# Shaping a minibinder against a bacterial helix-turn-helix protein

The target is a bacterial protein containing a DNA-binding helix-turn-helix domain; the sequence used here may be only part of the full protein.

Target sequence: MGAITLEEAERDHIRKTLEYTRWVVAGPNGAAVRLGMKRSTLYFRMQKLGISRSNQDPLPAQQSNPNIGMDLPLD

The site centres on a helix running through target Arg39, Ser40, Tyr43, Phe44, Met46 and Gln47. Around it lie the target's Trp23 to Pro28 loop, a segment bearing Arg53 and Ser54, and the tail from Met70 to Asp75. The binder is a helical miniprotein of 91 residues that meets this surface mainly with helices 3 and 4.

Starting binder: PKRKELLVKKIEAFRKRVESGNYSALSKLLAEKLERKAKKLLDKEEDEDLALDEVMFLVMDVREKFPKGSEERKLVDEFNDIVMAIFDIED

Predicted starting complex, target first:
């Protein structure tokens, strides 16, 4: 087993939990309850750890410029 | 719906502050699009918790598209703080 940091272990655990719940956060079957965290705490941890729903798959290469936030399918 | 209504008011204030401030055209466009998309999500989903979660995911997706330290990223982080504060209001 390769050594991983505590931060890496936390990120992996949270990501796996979100994937299991299909990114449902709130509610009795949601990731917040499963992780034993308040919803706001979970979102804070996700942001600190760089976890987002859209980053599960690699982004297309053409979207790696400074104004890519407006090029995403936010619509 | 109390949290949804409060969030809408705070989003509008955020957009007005950015629009009237000394921000780049890209940043002003970003604030407008964040307001528009967030309001659409809040209006679309009747369940308050689901609607708030969808707005949070919108913000997180947009956040990751701008480099750390950019004006745009700082604005998205302010928007993020606004949404996060809504979760702390006891419902």
């Amino acid at each position: 087993m390769g050594a991983i940091t505590l931060e890496e272990a936390e990120r992996d655990h949270i990501r796996k939990t979100l994937e299991y719940t299909r990114w449902v956060v709130a509610g009795p079957n949601g990731a917040a309850v499963r992780l034993g965290m308040k919803r706001s705490t979970l979102y804070f941890r996700m942001q600190k750890l760089g976890i987002s729903r859209s980053n599960q798959d690699p982004l297309p290469a053409q979207q790696s410029n400074p104004n890519i936030g407006m090029d995403l399918p936010l619509d | 719906p109390k949290r949804k209504e409060l969030l809408v008011k705070k989003i509008e204030a955020f957009r007005k502050r950015v629009e009237s401030g000394n921000y780049s055209a890209l940043s002003k466009l970003l604030a407008e699009k964040l307001e528009r998309k967030a309001k659409k999500l809040l209006d679309k989903e009747e369940d308050e918790d689901l609607a708030l979660d969808e707005v949070m995911f919108l913000v997180m997706d947009v956040r990751e598209k701008f480099p750390k330290g950019s004006e745009e990223r700082k604005l998205v982080d302010e928007f993020n703080d606004i949404v996060m504060a809504i979760f702390d209001i006891e419902d």

All structures and outcomes here come from a prediction model, and no binding was measured. Each variant is built on and compared with the template, meaning the best design up to that point.

## 1. p.Met56Val

The p.Met56Val variant is a poorer predicted binder than the starting design. In binder helix 3, Met56 lies against target Tyr43, and valine still reaches that ring. The losses are nearby: binder Asp53 drops its hydrogen bond to the target Ala26 backbone, binder Phe57 exchanges target Tyr43 for Met46, and binder Met84 leaves target Ser40. A short, β-branched side chain probably supports the surrounding packing less well than flexible methionine. Met56 stays.

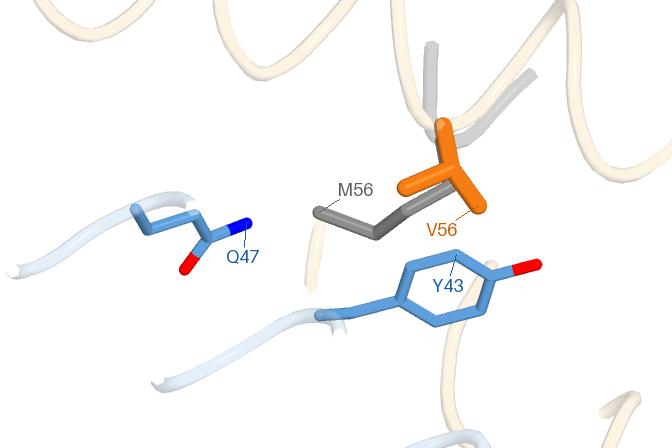
The p.Met56Val substitution beside target Tyr43 and Gln47, with the old side chain gray, the new one orange and target residues blue. Only one of the repeated predictions is pictured each time, with dashes for its possible hydrogen bonds; the discussion ignores those that don't recur across predictions.

## 2. p.Leu29Lys

Predicted affinity is essentially unchanged by p.Leu29Lys. Leu29, in binder helix 2, makes a hydrophobic contact with Met70 in the target's tail, whereas lysine finds no lasting partner. That contact therefore seems to contribute little. The template keeps leucine.

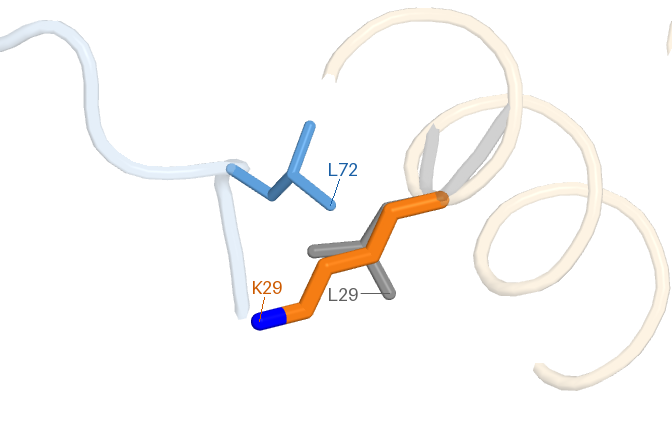
The p.Leu29Lys substitution near target Leu72, with the old binder superposed on the new pose.

## 3. p.Lys65Ile

With p.Lys65Ile, the design is expected to bind about as well as the template. Lys65, in binder helix 3, only grazes target Leu72, while isoleucine settles against it. The pairing is chemically sensible, but a little hydrophobic contact with a possibly mobile tail may be worth little. The substitution is not kept.

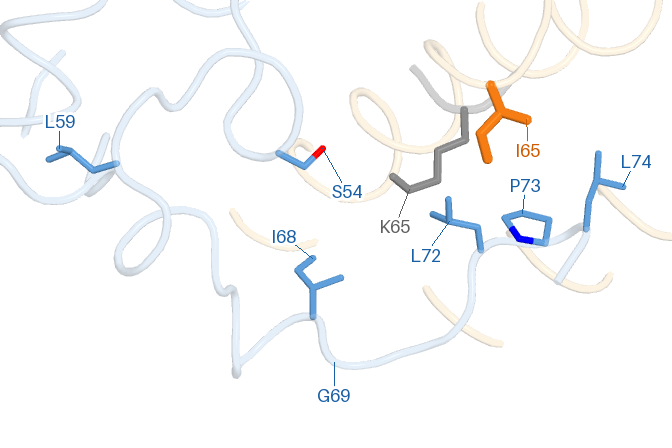
The p.Lys65Ile substitution, with target residues including Leu72, Pro73 and Leu74.

## 4. p.Lys65Leu

Leucine at the same position, p.Lys65Leu, gives a comparable predicted binder. The faint contact with target Leu72 gives way to equally faint ones with target Asp71 and Pro73. Since lysine, isoleucine and leucine all fare alike, position 65 appears permissive, and Lys65 remains.

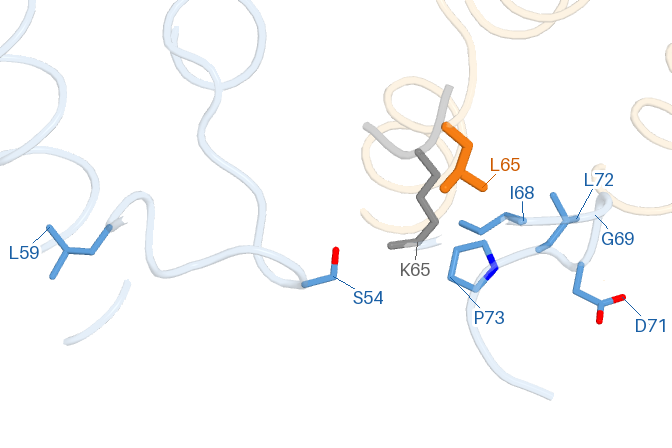
The p.Lys65Leu substitution, with target residues including Asp71, Leu72 and Pro73.

## 5. p.Phe87Gln

The p.Phe87Gln substitution leaves predicted affinity about level. Phe87, in binder helix 4, rests against target Arg39 and Tyr43. Glutamine keeps both contacts, although binder Met84 loses touch with target Ser40. The aromatic ring thus seems dispensable, but a neutral amide offers no advantage, and the template is unchanged.

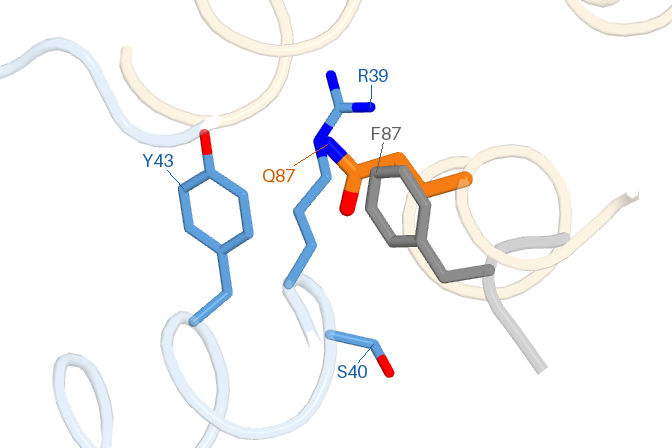
The p.Phe87Gln substitution beside target Arg39, Ser40 and Tyr43.

## 6. p.Lys37Glu

The charge reversal p.Lys37Glu is expected to be neither a stronger nor a weaker binder. From binder helix 2, Lys37 lies along target Leu74, hydrogen-bonds to its backbone and forms a salt bridge with target Asp75. Glutamate sustains none of this, and the binder repositions on the target. These interactions look convincing, yet they apparently carry little weight, perhaps because they are exposed to solvent. Lysine is retained.

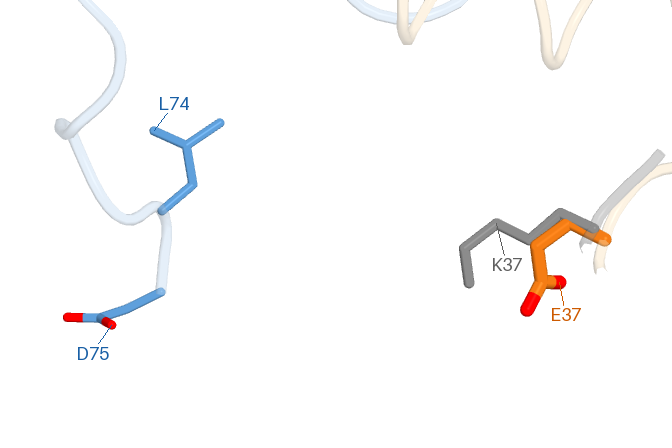
The p.Lys37Glu substitution near target Leu74 and Asp75.

## 7. p.Lys37Gln

Predicted affinity also holds steady with p.Lys37Gln. Glutamine gives up the lysine's contacts with target Leu74 and Asp75 and merely brushes target Ile68 and Met70. Positive, negative and neutral side chains perform alike at binder position 37, which suggests that the complex does not depend on this link to the tail. Lys37 stays in the template.

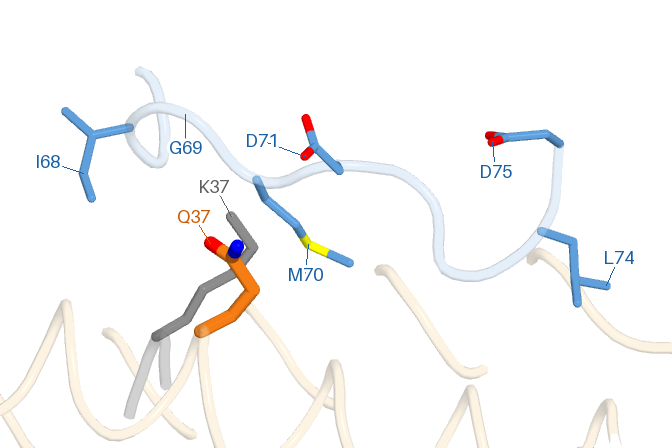
The p.Lys37Gln substitution, with target residues including Ile68, Met70, Leu74 and Asp75.

## 8. p.Phe87Leu

The p.Phe87Leu variant is a much better predicted binder. Leucine sits against target Arg39 and Tyr43, just as phenylalanine does, so the contacts alone do not explain the gain. One plausible reading is that leucine fits between the arginine's aliphatic stem and the tyrosine ring more comfortably than a bulky phenyl group, while providing the nonpolar surface that glutamine lacks. This variant becomes the template.

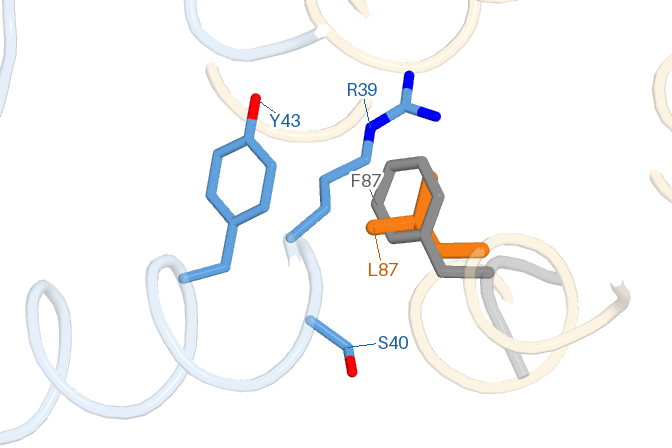
The p.Phe87Leu substitution beside target Arg39, Ser40 and Tyr43.

## 9. p.Asp53Lys

Predicted affinity decreases sharply with p.Asp53Lys. Asp53, in binder helix 3, hydrogen-bonds to the target Ala26 backbone and to target Tyr43, lies against that tyrosine, and forms a salt bridge with target Arg39. With lysine, the model cannot place the binder reliably, so there are no new contacts to interpret. Lysine is longer, cannot accept hydrogen bonds through its charged side chain and would bring positive charge toward the arginine; any of these could disrupt the site. Asp53 is kept.

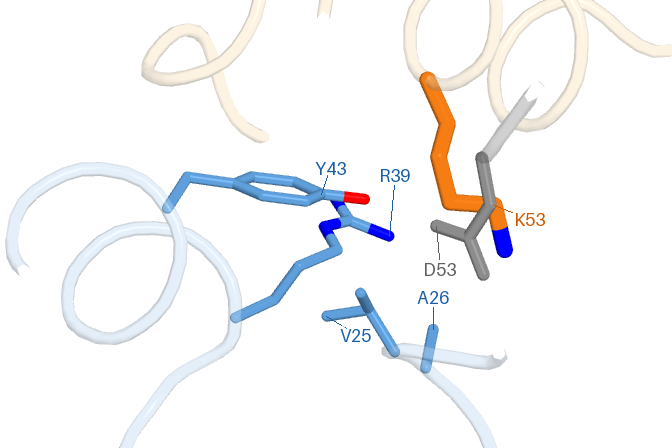
The p.Asp53Lys substitution, with target Val25, Ala26, Arg39 and Tyr43.

## 10. p.Lys40Arg

The conservative p.Lys40Arg makes no real difference to predicted affinity. Neither side chain at this position in binder helix 2 engages the target consistently. Binder Leu30 picks up a contact with target Leu72, another change along the tail that brings no evident benefit. The substitution is not carried forward.

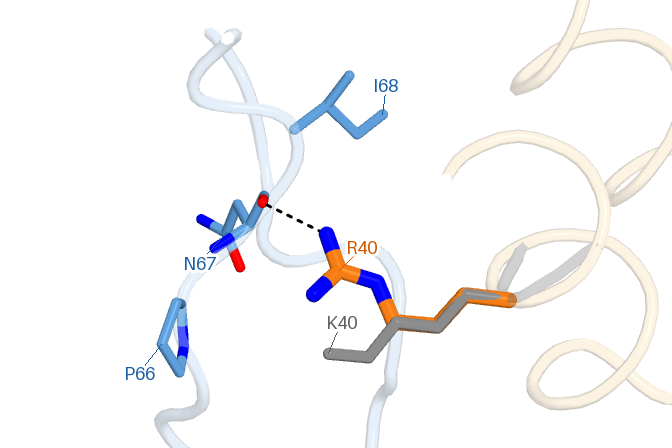
The p.Lys40Arg substitution near target Pro66, Asn67 and Ile68, with the old binder superposed on the new pose.

## 11. p.Asp49Trp

With p.Asp49Trp, the design is expected to be a far stronger binder. Asp49, in binder helix 3, contacts target Ala26 and Arg39, making both a salt bridge and a backbone hydrogen bond with the arginine. Tryptophan sacrifices those polar interactions but spreads across target Ala26, Gly27 and Arg39. A broad indole suits a loop with so little side-chain bulk, and it can also lie favorably along an arginine.

The binder settles into a different position. Binder Leu50 now meets target Val24, and binder Asp53 gains a hydrogen bond to the target Val25 backbone and contact with target Ala26. Binder Arg3 is no longer close to the like charge of target Arg39. Meanwhile, binder Asp53 loses its own salt bridge to that arginine, and binder Phe57 leaves target Val25. Closer seating on the loop, perhaps helped by reduced repulsion, seems to outweigh the lost ion pairs. The new template carries both Trp49 and Leu87.

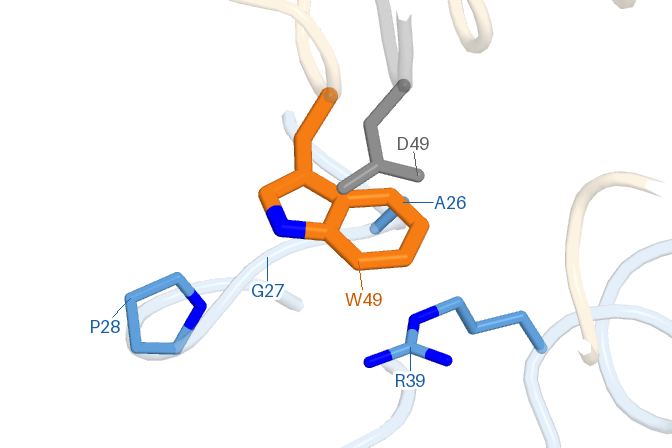
The p.Asp49Trp substitution beside target Ala26, Gly27, Pro28 and Arg39.

## 12. p.Ile89Val

The p.Ile89Val variant is about as good a predicted binder as the template. Ile89, in the binder's C-terminal loop, only skims target Arg39, and the shorter valine makes no persistent contact. Binder Leu87 also loses its contact with that arginine and the backbone hydrogen bond it makes to it in this template. The lack of a penalty suggests that the value of Leu87 does not rest on the arginine alone. Isoleucine stays.

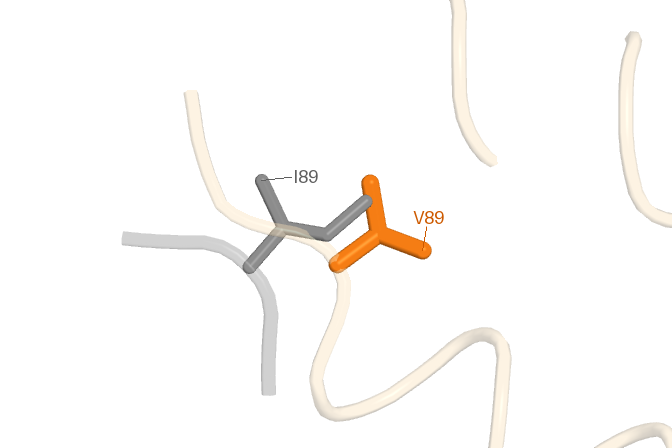
The p.Ile89Val substitution, with no target residue near enough to be drawn.

## 13. p.Leu50Ile

Predicted affinity stays much the same with p.Leu50Ile. Both isomers reach from binder helix 3 to target Val24. This hydrophobic contact appears indifferent to where the side chain branches, and the template keeps Leu50.

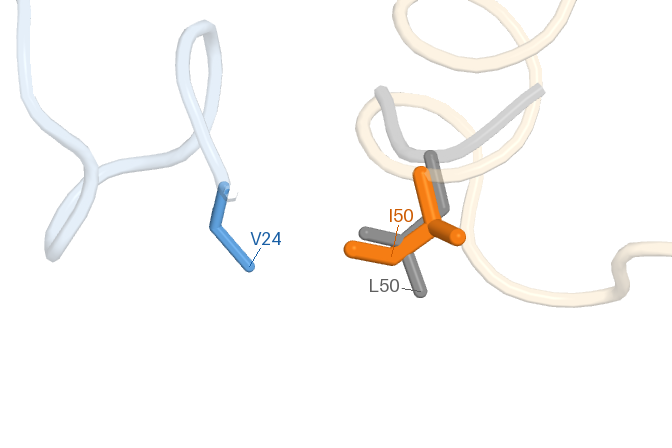
The p.Leu50Ile substitution beside target Val24.

## 14. p.Glu90Leu

The p.Glu90Leu variant is expected to be a much weaker binder. Glu90, in the binder's C-terminal loop, has only marginal contact with target Arg39, as does leucine, so direct contacts do not account for the drop. The binder moves, however: its Asp53 loses contact with target Ala26, and its Asp88 loses a hydrogen bond to the target Ser40 backbone. New contacts from binder Phe57 to target Val25 and from binder Val62 to target Leu74 do not compensate. Glutamate may help through longer-range attraction to the arginine, or by keeping the chain end solvated. It is retained.

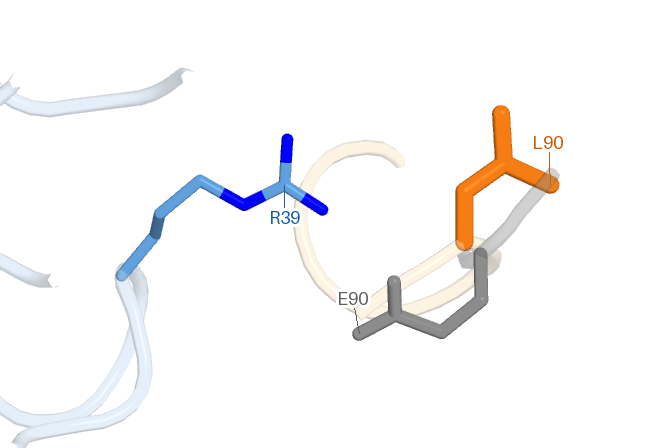
The p.Glu90Leu substitution near target Arg39.

## 15. p.Leu87Asp

Introducing p.Leu87Asp gives a far poorer predicted binder. Aspartate stays against target Arg39 and forms a salt bridge with it, but loses leucine's backbone hydrogen bond to that residue and its contact with target Tyr43. The binder shifts, parting its Asp53 from target Ala26 and its Phe57 from target Tyr43, and breaking the hydrogen bond from its Asp88 to the target Ser40 backbone.

Together with phenylalanine and glutamine, this suggests that position 87 needs a well-sized nonpolar group against the tyrosine, which an ion pair cannot replace. Leu87 stays.

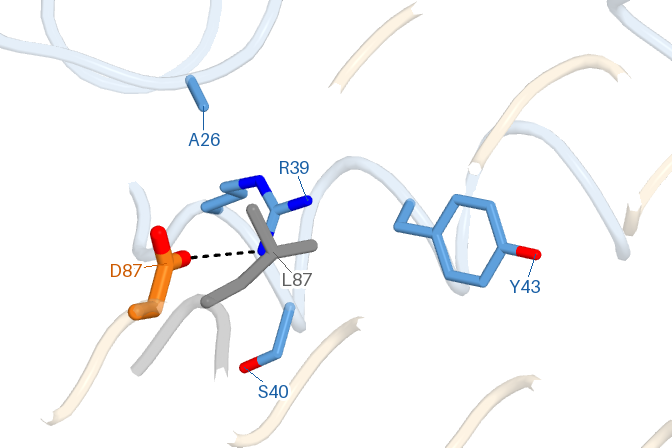
The p.Leu87Asp substitution, with target Ala26, Arg39, Ser40 and Tyr43.

## 16. p.Met84Leu

Predicted affinity is little altered by p.Met84Leu. Met84, in binder helix 4, spans target Ser40, Tyr43 and Phe44. Leucine keeps the serine and tyrosine contacts but falls short of the phenylalanine, so that extra reach appears optional. The template retains methionine.

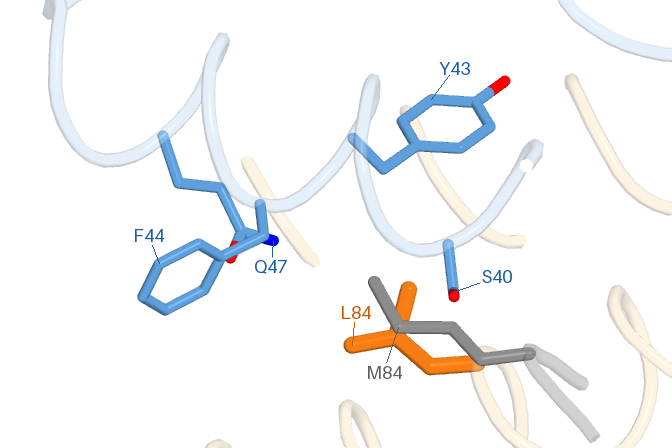
The p.Met84Leu substitution beside target Ser40, Tyr43, Phe44 and Gln47.

## The final design and what the target wants

The best design is p.Asp49Trp/p.Phe87Leu, a far better predicted binder than the starting design, with a confidently modelled interface.

Final binder: PKRKELLVKKIEAFRKRVESGNYSALSKLLAEKLERKAKKLLDKEEDEWLALDEVMFLVMDVREKFPKGSEERKLVDEFNDIVMAILDIED

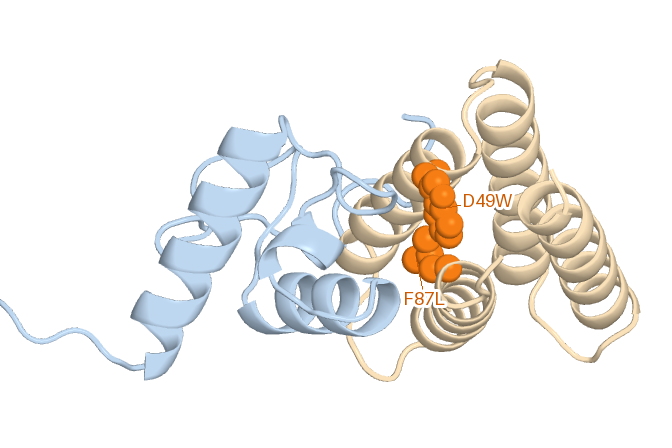
The final complex, with the target pale blue, the binder pale orange and the substituted side chains, Trp49 and Leu87, as orange spheres.

The predictions favor well-fitted nonpolar cover around target Tyr43, Arg39 and the Val24 to Gly27 loop. On the binder, that means a broad aromatic, tryptophan, at 49, leucine at 87 and methionine in preference to valine at 56. Position 50 accepts leucine or isoleucine, and 84 accepts methionine or leucine. Binder Phe57 and Met60 complete the modelled cover of target Tyr43 and Met46, though neither is varied here.

Among polar residues, the predictions favor binder Asp53, which hydrogen-bonds to the target's loop backbone and Tyr43, and binder Glu90, despite its slight direct contact. Binder Glu54, Asp61, Asn80 and Asp88 pair with target Arg53, Ser54, Gln47 and Ser40 respectively, but their individual worth is untested. Binder positions 29, 37, 40 and 65, toward the target's tail, tolerate the substitutions tried without predicted gain.

The changes to avoid in the binder are valine at 56, lysine at 53, leucine at 90 and aspartate at 87. Above all, the predictions argue against giving up close packing for a salt bridge to target Arg39: at both binder positions 49 and 87, a suitably shaped hydrophobic side chain is expected to serve much better than aspartate.